User: How can a small helical protein grip a surface where exposed hydrophobic side chains sit among charged ones? The target is rubrerythrin from Actibacterium.

Target sequence: MKNVEEFLVYAIRLEFDAAQRCDELAEVMESFDNKDCARLFRTLAKFARLHLEDAKNRGGFRDLPDWQTYDFKWPEGESPEAAEIWAADPMLAKVDALENALRSEKRSHDFYKHIRDTTTDPEIRALAREFVEEEAEHVAILEGWLRGEEVLPAA

Starting minibinder: RVDPSLLGDEDRARYDLAVVAHRLVLAIARRRYGHRHREAKDQLFQAFLAIVRAFRDGDADRFRAALRDFRDVLEENGFDEELDELERRIRQ

A model of the two together, with the target as the first chain:
């Protein structure tokens, strides 16, 4: 990660892909009347959109690069959120959907944590730390839901 | 969840094919990552969404077109086992 602009482009792409995929998964679940999973994916899309807007706002007056898919060098060869495609089972049980969502949020958390722990740029480190904290909050919410708690963040 | 026992015969058949298409997407998504497979997985998922949307809208002509496109994506990307399974289920 070379600079703040590059970090923000990665964050924006990650959150945009997450929001888009979660909305698509919710649409699948709604089409098959899987209300529990539809609600879950709509909530996850909302989480991703809030984080996306935060990343865009931190971009402020910066000249962010206009990257294409091939410009990104993801640690696992693809965006952390791309692996969620396999959660599109119309018969998906709520507990399985929660476990899959938790794994995905942990991958996003680990992406930002790796940047925080390896960057030499103090500005990038500060931003990555904040994004790690936001992802950790989402992980905690999903862990609570998996335990049977219903706690939704304020909009 | 949709209760398949409440669907008419034609809606039930399309529901079953949409479920088959979804399971093929899952089988392919579980393969190891590679740039070629990543692009194919995204293409296939979008073709699957078109099937779901046509089913939701009750549009039989659009459903058949979307299913044909999904089949073509399987063929173009060399997913021969999945293509064979899809064609077998269409014949039923």
């Amino acid at each position: 990660m070379k600079n703040v602009e590059e970090f923000l482009v990665y964050a924006i792409r990650l959150e945009f892909d997450a929001a888009q995929r979660c909305d698509e998964l919710a649409e699948v679940m709604e089409s098959f009347d899987n209300k529990d999973c539809a609600r879950l994916f709509r909530t996850l899309a909302k989480f991703a959109r809030l984080h996306l807007e935060d990343a865009k706002n931190r971009g402020g007056f910066r000249d962010l690069p206009d990257w294409q898919t091939y410009d990104f060098k993801w640690p696992e060869g693809e965006s952390p959120e791309a692996a969620e495609i396999w959660a599109a089972d119309p018969m998906l049980a709520k507990v399985d959907a929660l476990e899959n969502a938790l794994r995905s949020e942990k991958r996003s958390h680990d992406f930002y944590k790796h940047i925080r722990d390896t960057t030499t740029d103090p500005e990038i480190r500060a931003l990555a730390r904040e994004f790690v904290e936001e992802e950790a909050e989402h992980v905690a919410i999903l862990e609570g839901w998996l335990r049977g708690e219903e706690v939704l963040p304020a909009a | 969840r949709v209760d398949p026992s409440l669907l008419g015969d034609e809606d039930r058949a399309r529901y079953d094919l949409a479920v088959v298409a979804h399971r093929l997407v899952l089988a392919i998504a579980r393969r190891r990552y590679g740039h070629r497979h990543r692009e194919a997985k995204d293409q296939l998922f979008q073709a699957f969404l078109a099937i779901v949307r046509a089913f939701r809208d009750g549009d039989a002509d659009r459903f058949r077109a979307a299913l044909r496109d999904f089949r073509d994506v399987l063929e173009e990307n060399g997913f021969d086992e999945e293509l064979d399974e899809l064609e077998r289920r269409i014949r039923q």

Reply: It has to cover the nonpolar groups while giving nearby charges a partner or access to water. All structures and changes in binding described here are predictions, not measurements.

User: What does R1K do? Binder R1 hydrogen-bonds to the backbone of target D33, M91 and L92, and rests on N34 and M91.

Reply: It is predicted to be neutral, so the working design stays. K1 only grazes target D33 and binder V2 loses F32, suggesting that these terminal contacts contribute little.

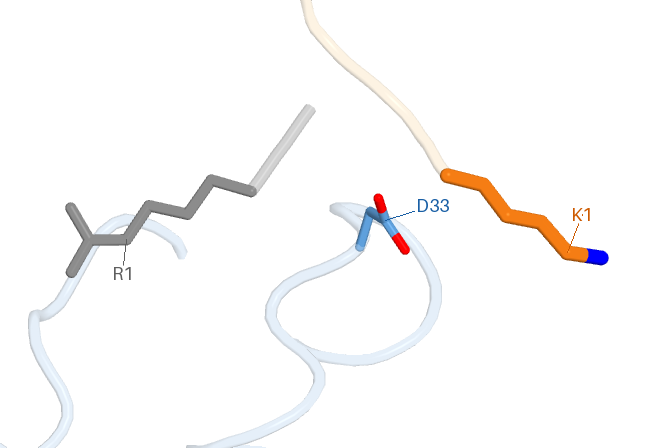
R1K near target D33, with the old side chain gray, the new one orange and target residues blue, as in all close-ups. Throughout, dashed lines are the polar contacts of just the one model drawn; the discussion ignores those that don't recur across predictions.

User: And A29V+R53M+F55G? A29 lies against target W86, R53 forms a salt bridge with E27, and F55 skims S31.

Reply: The modelled interface deteriorates sharply, leaving no reliable pose. Methionine cannot keep the salt bridge and glycine may loosen the helix, but their effects cannot be separated.

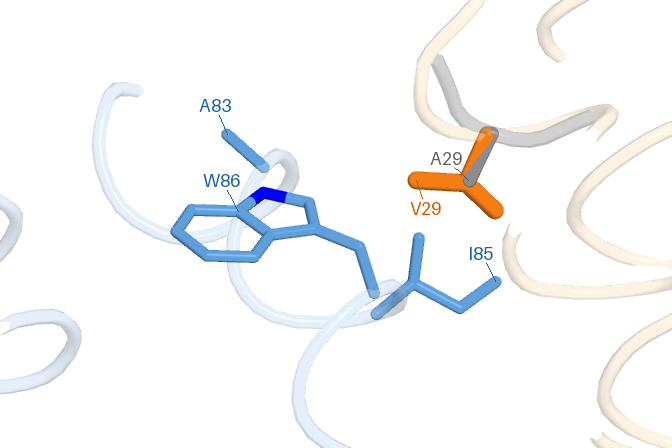
A29V overlaid on the earlier pose, beside target A83, I85 and W86.

User: What about R1Y+F45M+L49N+V52H? Besides the terminal R1, these change F45 on target R21, E24 and L25, L49 on E24, and V52 on F32.

Reply: This is a far poorer predicted binder, with no dependable placement. Polar groups at 49 and 52 may spoil the second helix's hydrophobic face.

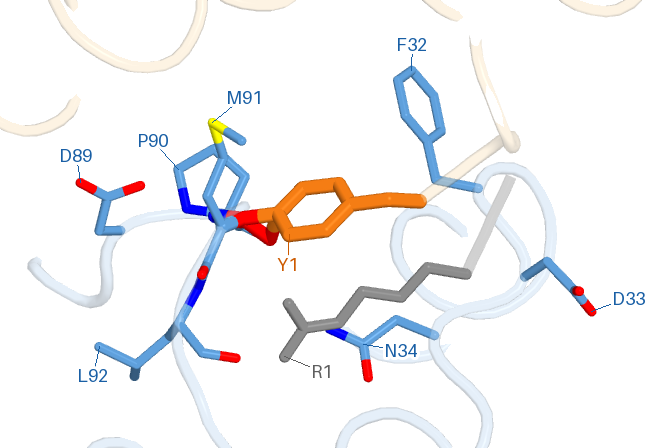
R1Y near target D33, N34, M91 and L92.

User: How does D42E fare? D42 forms a salt bridge with target R21.

Reply: The modelled interface improves, and this becomes the working design. E42 keeps the bridge, though binder R38 loses its hydrogen bond to target G77. Glutamate's longer reach may suit the pairing, and it generally favors helices more than aspartate.

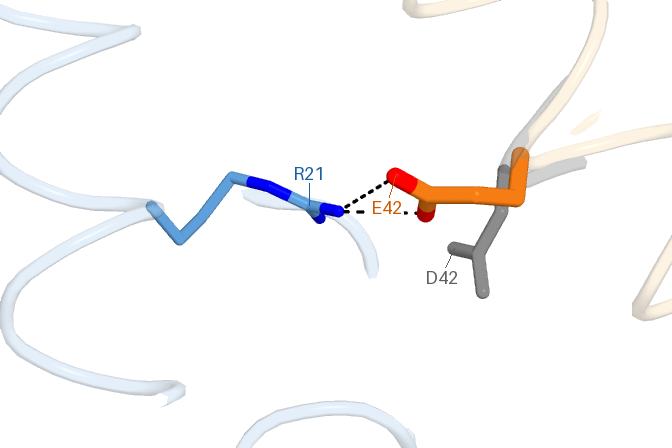
D42E beside target R21.

User: What happens with R53Y? R53 lies along target E27 and pairs with its charge.

Reply: It is predicted to be deleterious, and the pose becomes uncertain. Tyrosine offers bulk without charge, so this lone mutation suggests that target E27 needs a positive partner.

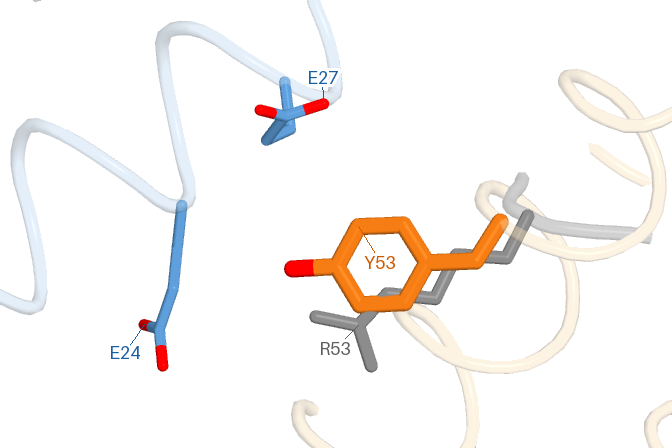
R53Y near target E24 and E27.

User: Consider Y15K+A18M+E42K+F45I. Y15 and A18 touch target F32, E42 pairs with R21, and F45 covers R21, E24 and L25.

Reply: Predicted binding falls steeply, and no trustworthy pose emerges. K42 would face target R21 with a like charge, one plausible cause among several.

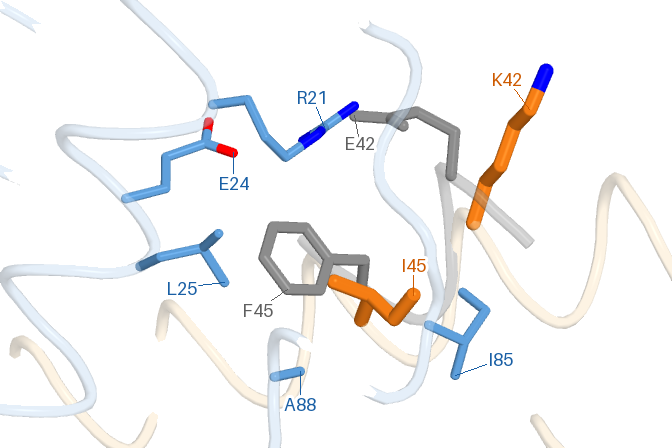
F45I and E42K near target R21, E24, L25 and I85.

User: And R32I+F45Y+L49N+V52S? Binder R32 has no lasting contact, F45 sits as before, L49 meets target E24, and V52 meets V28 and F32.

Reply: The variant is a much poorer predicted binder, without a settled pose. Added polarity at 45, 49 and 52 probably makes that face harder to bury.

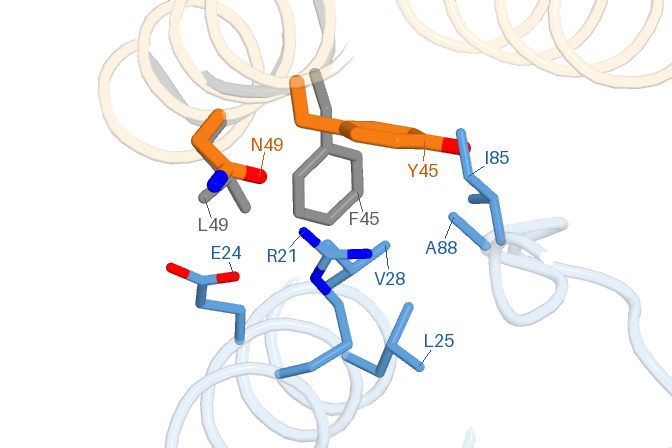
F45Y and L49N overlaid on the earlier pose, near target R21, E24, L25 and V28.

User: What of Y15D+A18G+V19A+R53E? Y15 and A18 lean on target F32, V19 brushes it, and R53 pairs with E27.

Reply: These are predicted to be strongly deleterious, with the docking unresolved. E53 would likely repel target E27, and the smaller side chains may leave F32 exposed.

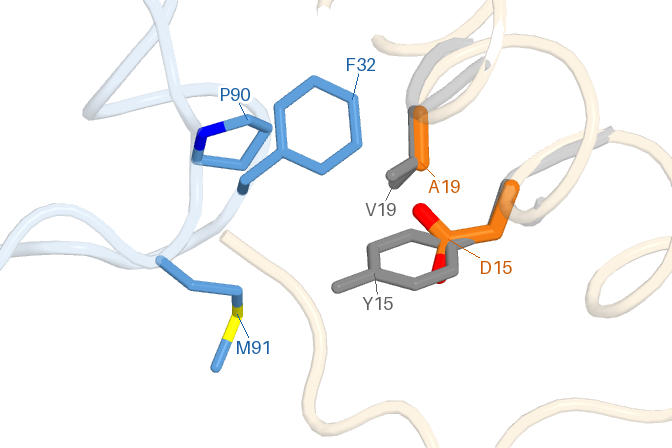
Y15D and V19A overlaid on the earlier pose, near target F32, P90 and M91.

User: How about V2Y+F45E+Q46Y? V2 contacts target F32 and D33, F45 spans R21, E24 and L25, and Q46 hydrogen-bonds to E24.

Reply: The modelled interface deteriorates greatly, and its geometry is unclear. Replacing a ring with a carboxylate beside target E24 is probably costly, as may be losing glutamine's hydrogen bond.

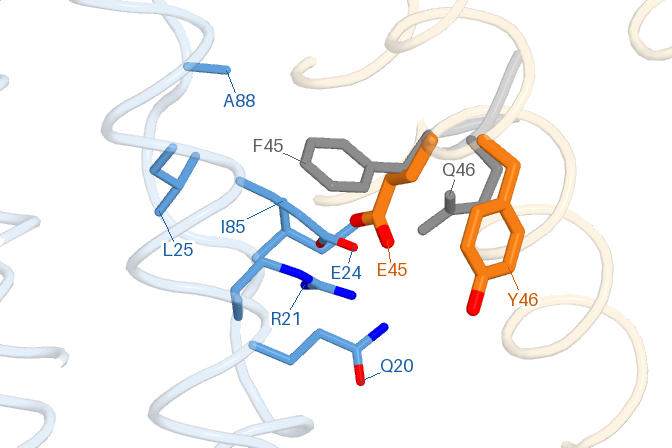
F45E and Q46Y overlaid on the earlier pose, near target R21, E24 and L25.

User: What does R53N+F55G+R56Q do? Both arginines form salt bridges with target E27, while F55 now rests on F32.

Reply: It gives a far poorer predicted binder that cannot be placed reliably. Neutral amides may be weak substitutes opposite target E27, though the lost ring could also matter.

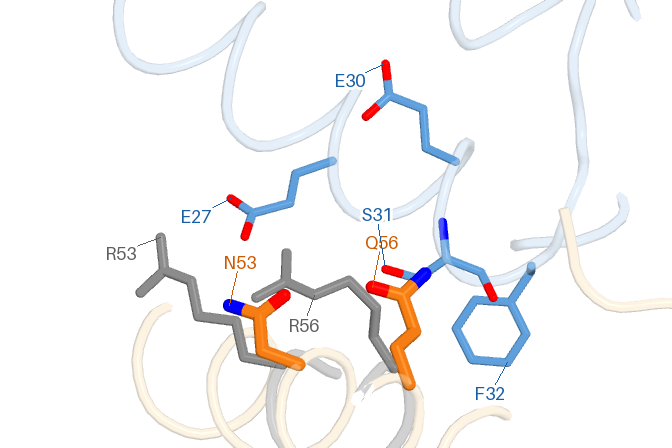
R56Q and R53N overlaid on the earlier pose, near target E27, E30 and S31.

User: And V19A+H22L+K41Q? V19 brushes target F32, H22 hydrogen-bonds to the A88 backbone and touches D89 and P90, and K41 has no consistent partner.

Reply: The combination is predicted to be beneficial and becomes the working design. The binder shifts, setting A19 against target F32, L22 against A88 and Q41 against I85. Binder Y15 gains a hydrogen bond to target S31, while R23 reaches D89 and R30 reaches W86. Closer nonpolar packing may explain the gain, but no single mutation can be credited.

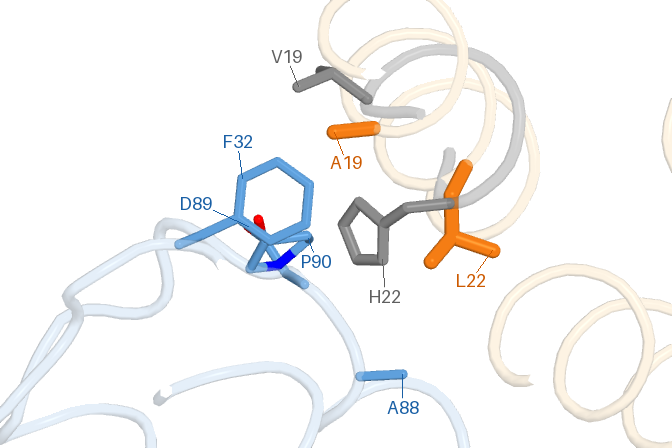
H22L and V19A near target F32, A88, D89 and P90.

User: What about R88A? Binder R88, on the fourth helix, makes no persistent target contact.

Reply: The modelled interface is essentially unchanged, and the mutation is not kept. The alanine also stays clear of the target.

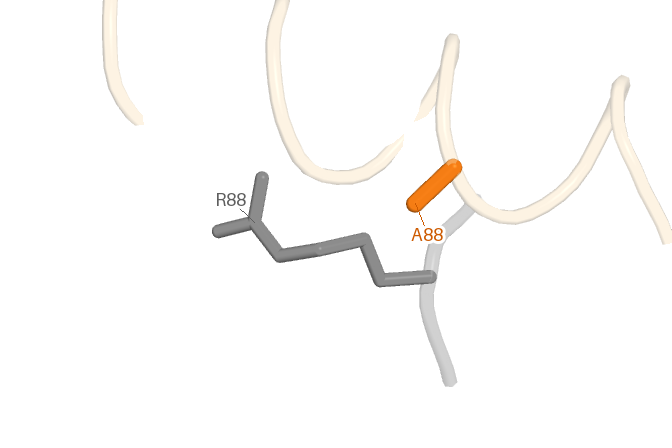
R88A, with no target residue close enough to draw.

User: How does R23Q+R38L+L49S fare? R23 pairs with target D89, R38 pairs with E78 and hydrogen-bonds to the A83 backbone, and L49 touches E24.

Reply: The modelled interface deteriorates severely, with no convincing pose. The variant gives up both charge pairing and nonpolar cover, and either could be responsible.

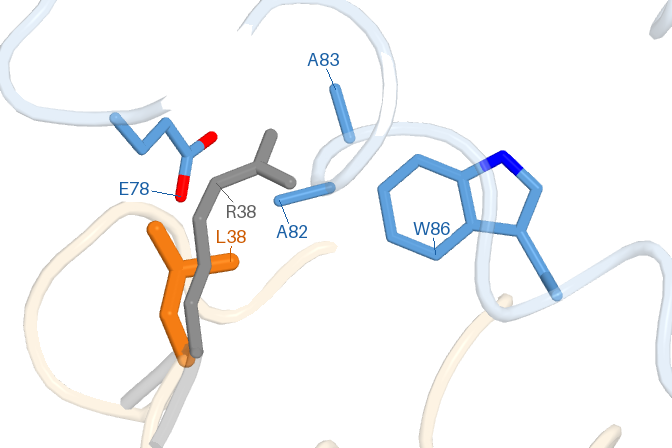
R38L overlaid on the earlier pose, near target E78, A83 and W86.

User: Consider L26S+R30Y+F45W+L49W. L26 and R30 contact target W86, with R30 also near R103. F45 now reaches target I85 and A88 too, and L49 remains on E24.

Reply: A much poorer predicted binder results, its orientation uncertain. The tryptophans may crowd the interface, while serine would cover less of target W86.

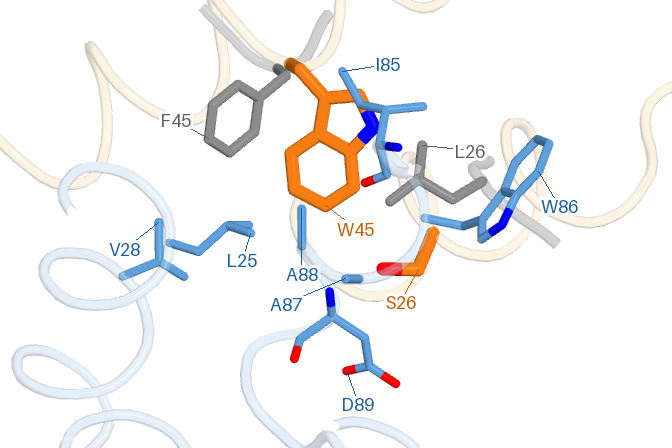
F45W and L26S overlaid on the earlier pose, near target L25, V28, I85 and W86.

User: And D57A? Binder D57 has no regular partner on the target.

Reply: It is predicted to be neutral and is not carried forward. A57 makes no contact either. Binder R56 gains target E30 and S31 while F45 loses I85, changes that may offset each other.

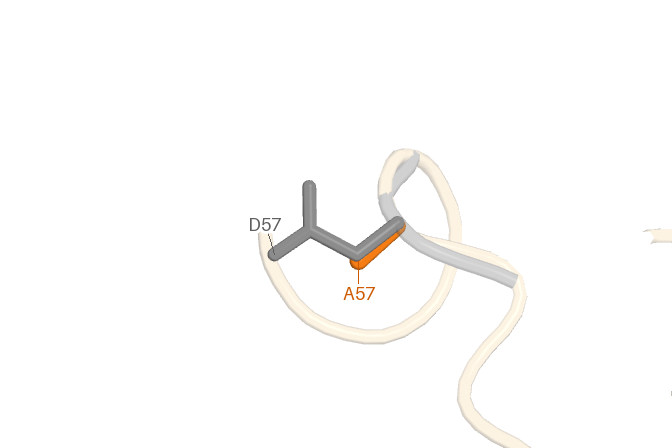
D57A, with no target residue within drawing range.

User: What happens with V2A+E10D+I51V+V52L? Of these, only V52 now holds a steady contact, with target V28.

Reply: The modelled interface improves, making this the working design. L52 spans target V28, S31 and F32, while A2 grazes E30 and S31, and D10 and V51 stay clear. Binder L22 moves from target A88 onto V28, F32 and P90, while Y15 loses its hydrogen bond and R23 its packing on D89. The larger leucine plausibly fills the hydrophobic patch better, although its effect is not isolated.

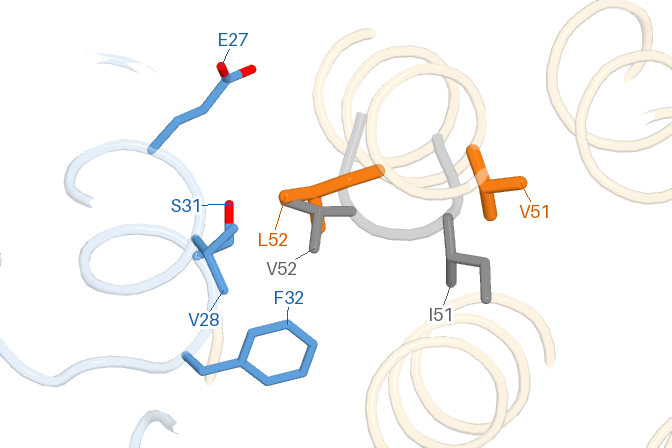
V52L and I51V near target E27, V28, S31 and F32.

User: What of A2M+R30L+E42L+R53V? A2 skims target E30 and S31, while R30 pairs with D89, E42 with R21, and R53 with E27.

Reply: They are predicted to be highly deleterious, and no clear pose remains. Hydrophobic replacements probably leave those target charges without partners.

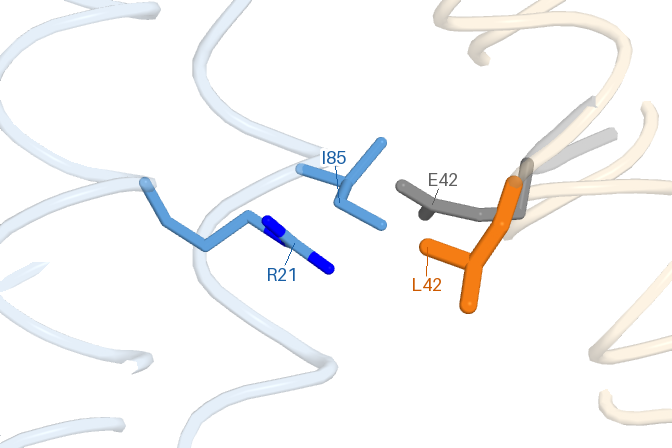
E42L near target R21 and I85.

User: Which design comes out best, and what does this target want?

Reply: The best carries D42E, V19A+H22L+K41Q and V2A+E10D+I51V+V52L. It is a far better predicted binder than the start, with a confidently modelled interface.

Final sequence: RADPSLLGDDDRARYDLAAVALRLVLAIARRRYGHRHREAQEQLFQAFLAVLRAFRDGDADRFRAALRDFRDVLEENGFDEELDELERRIRQ

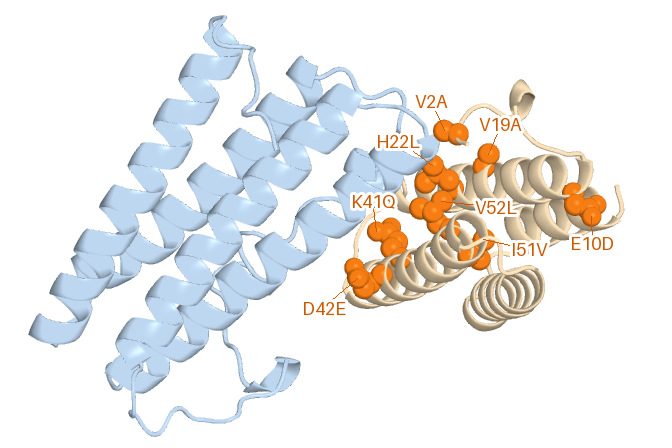
The final complex, with the target pale blue, the binder pale orange and side chains that differ from the start as orange spheres.

The predictions favor a hydrophobic center bordered by matched charges. Binder Y15, A19, L22 and L52 cover target F32, with both leucines also on V28. Binder F45 lies between the target's R21–V28 stretch and I85 and A88, L49 rests on E24, and L26 covers W86.

Around them, the predictions favor glutamate at binder 42 facing target R21, a hydrogen-bonding glutamine at 46 facing E24, and arginines at 53 and 56 for E27, 38 for E78 and 30 for D89. The evidence is clearest at 42 and 53, each mutated alone, while the other preferences are inferred from contacts and combined mutations.

The changes to avoid appear to be removing or reversing those charges, putting polar residues at 45, 49 or 52, and crowding 45 and 49 with tryptophans.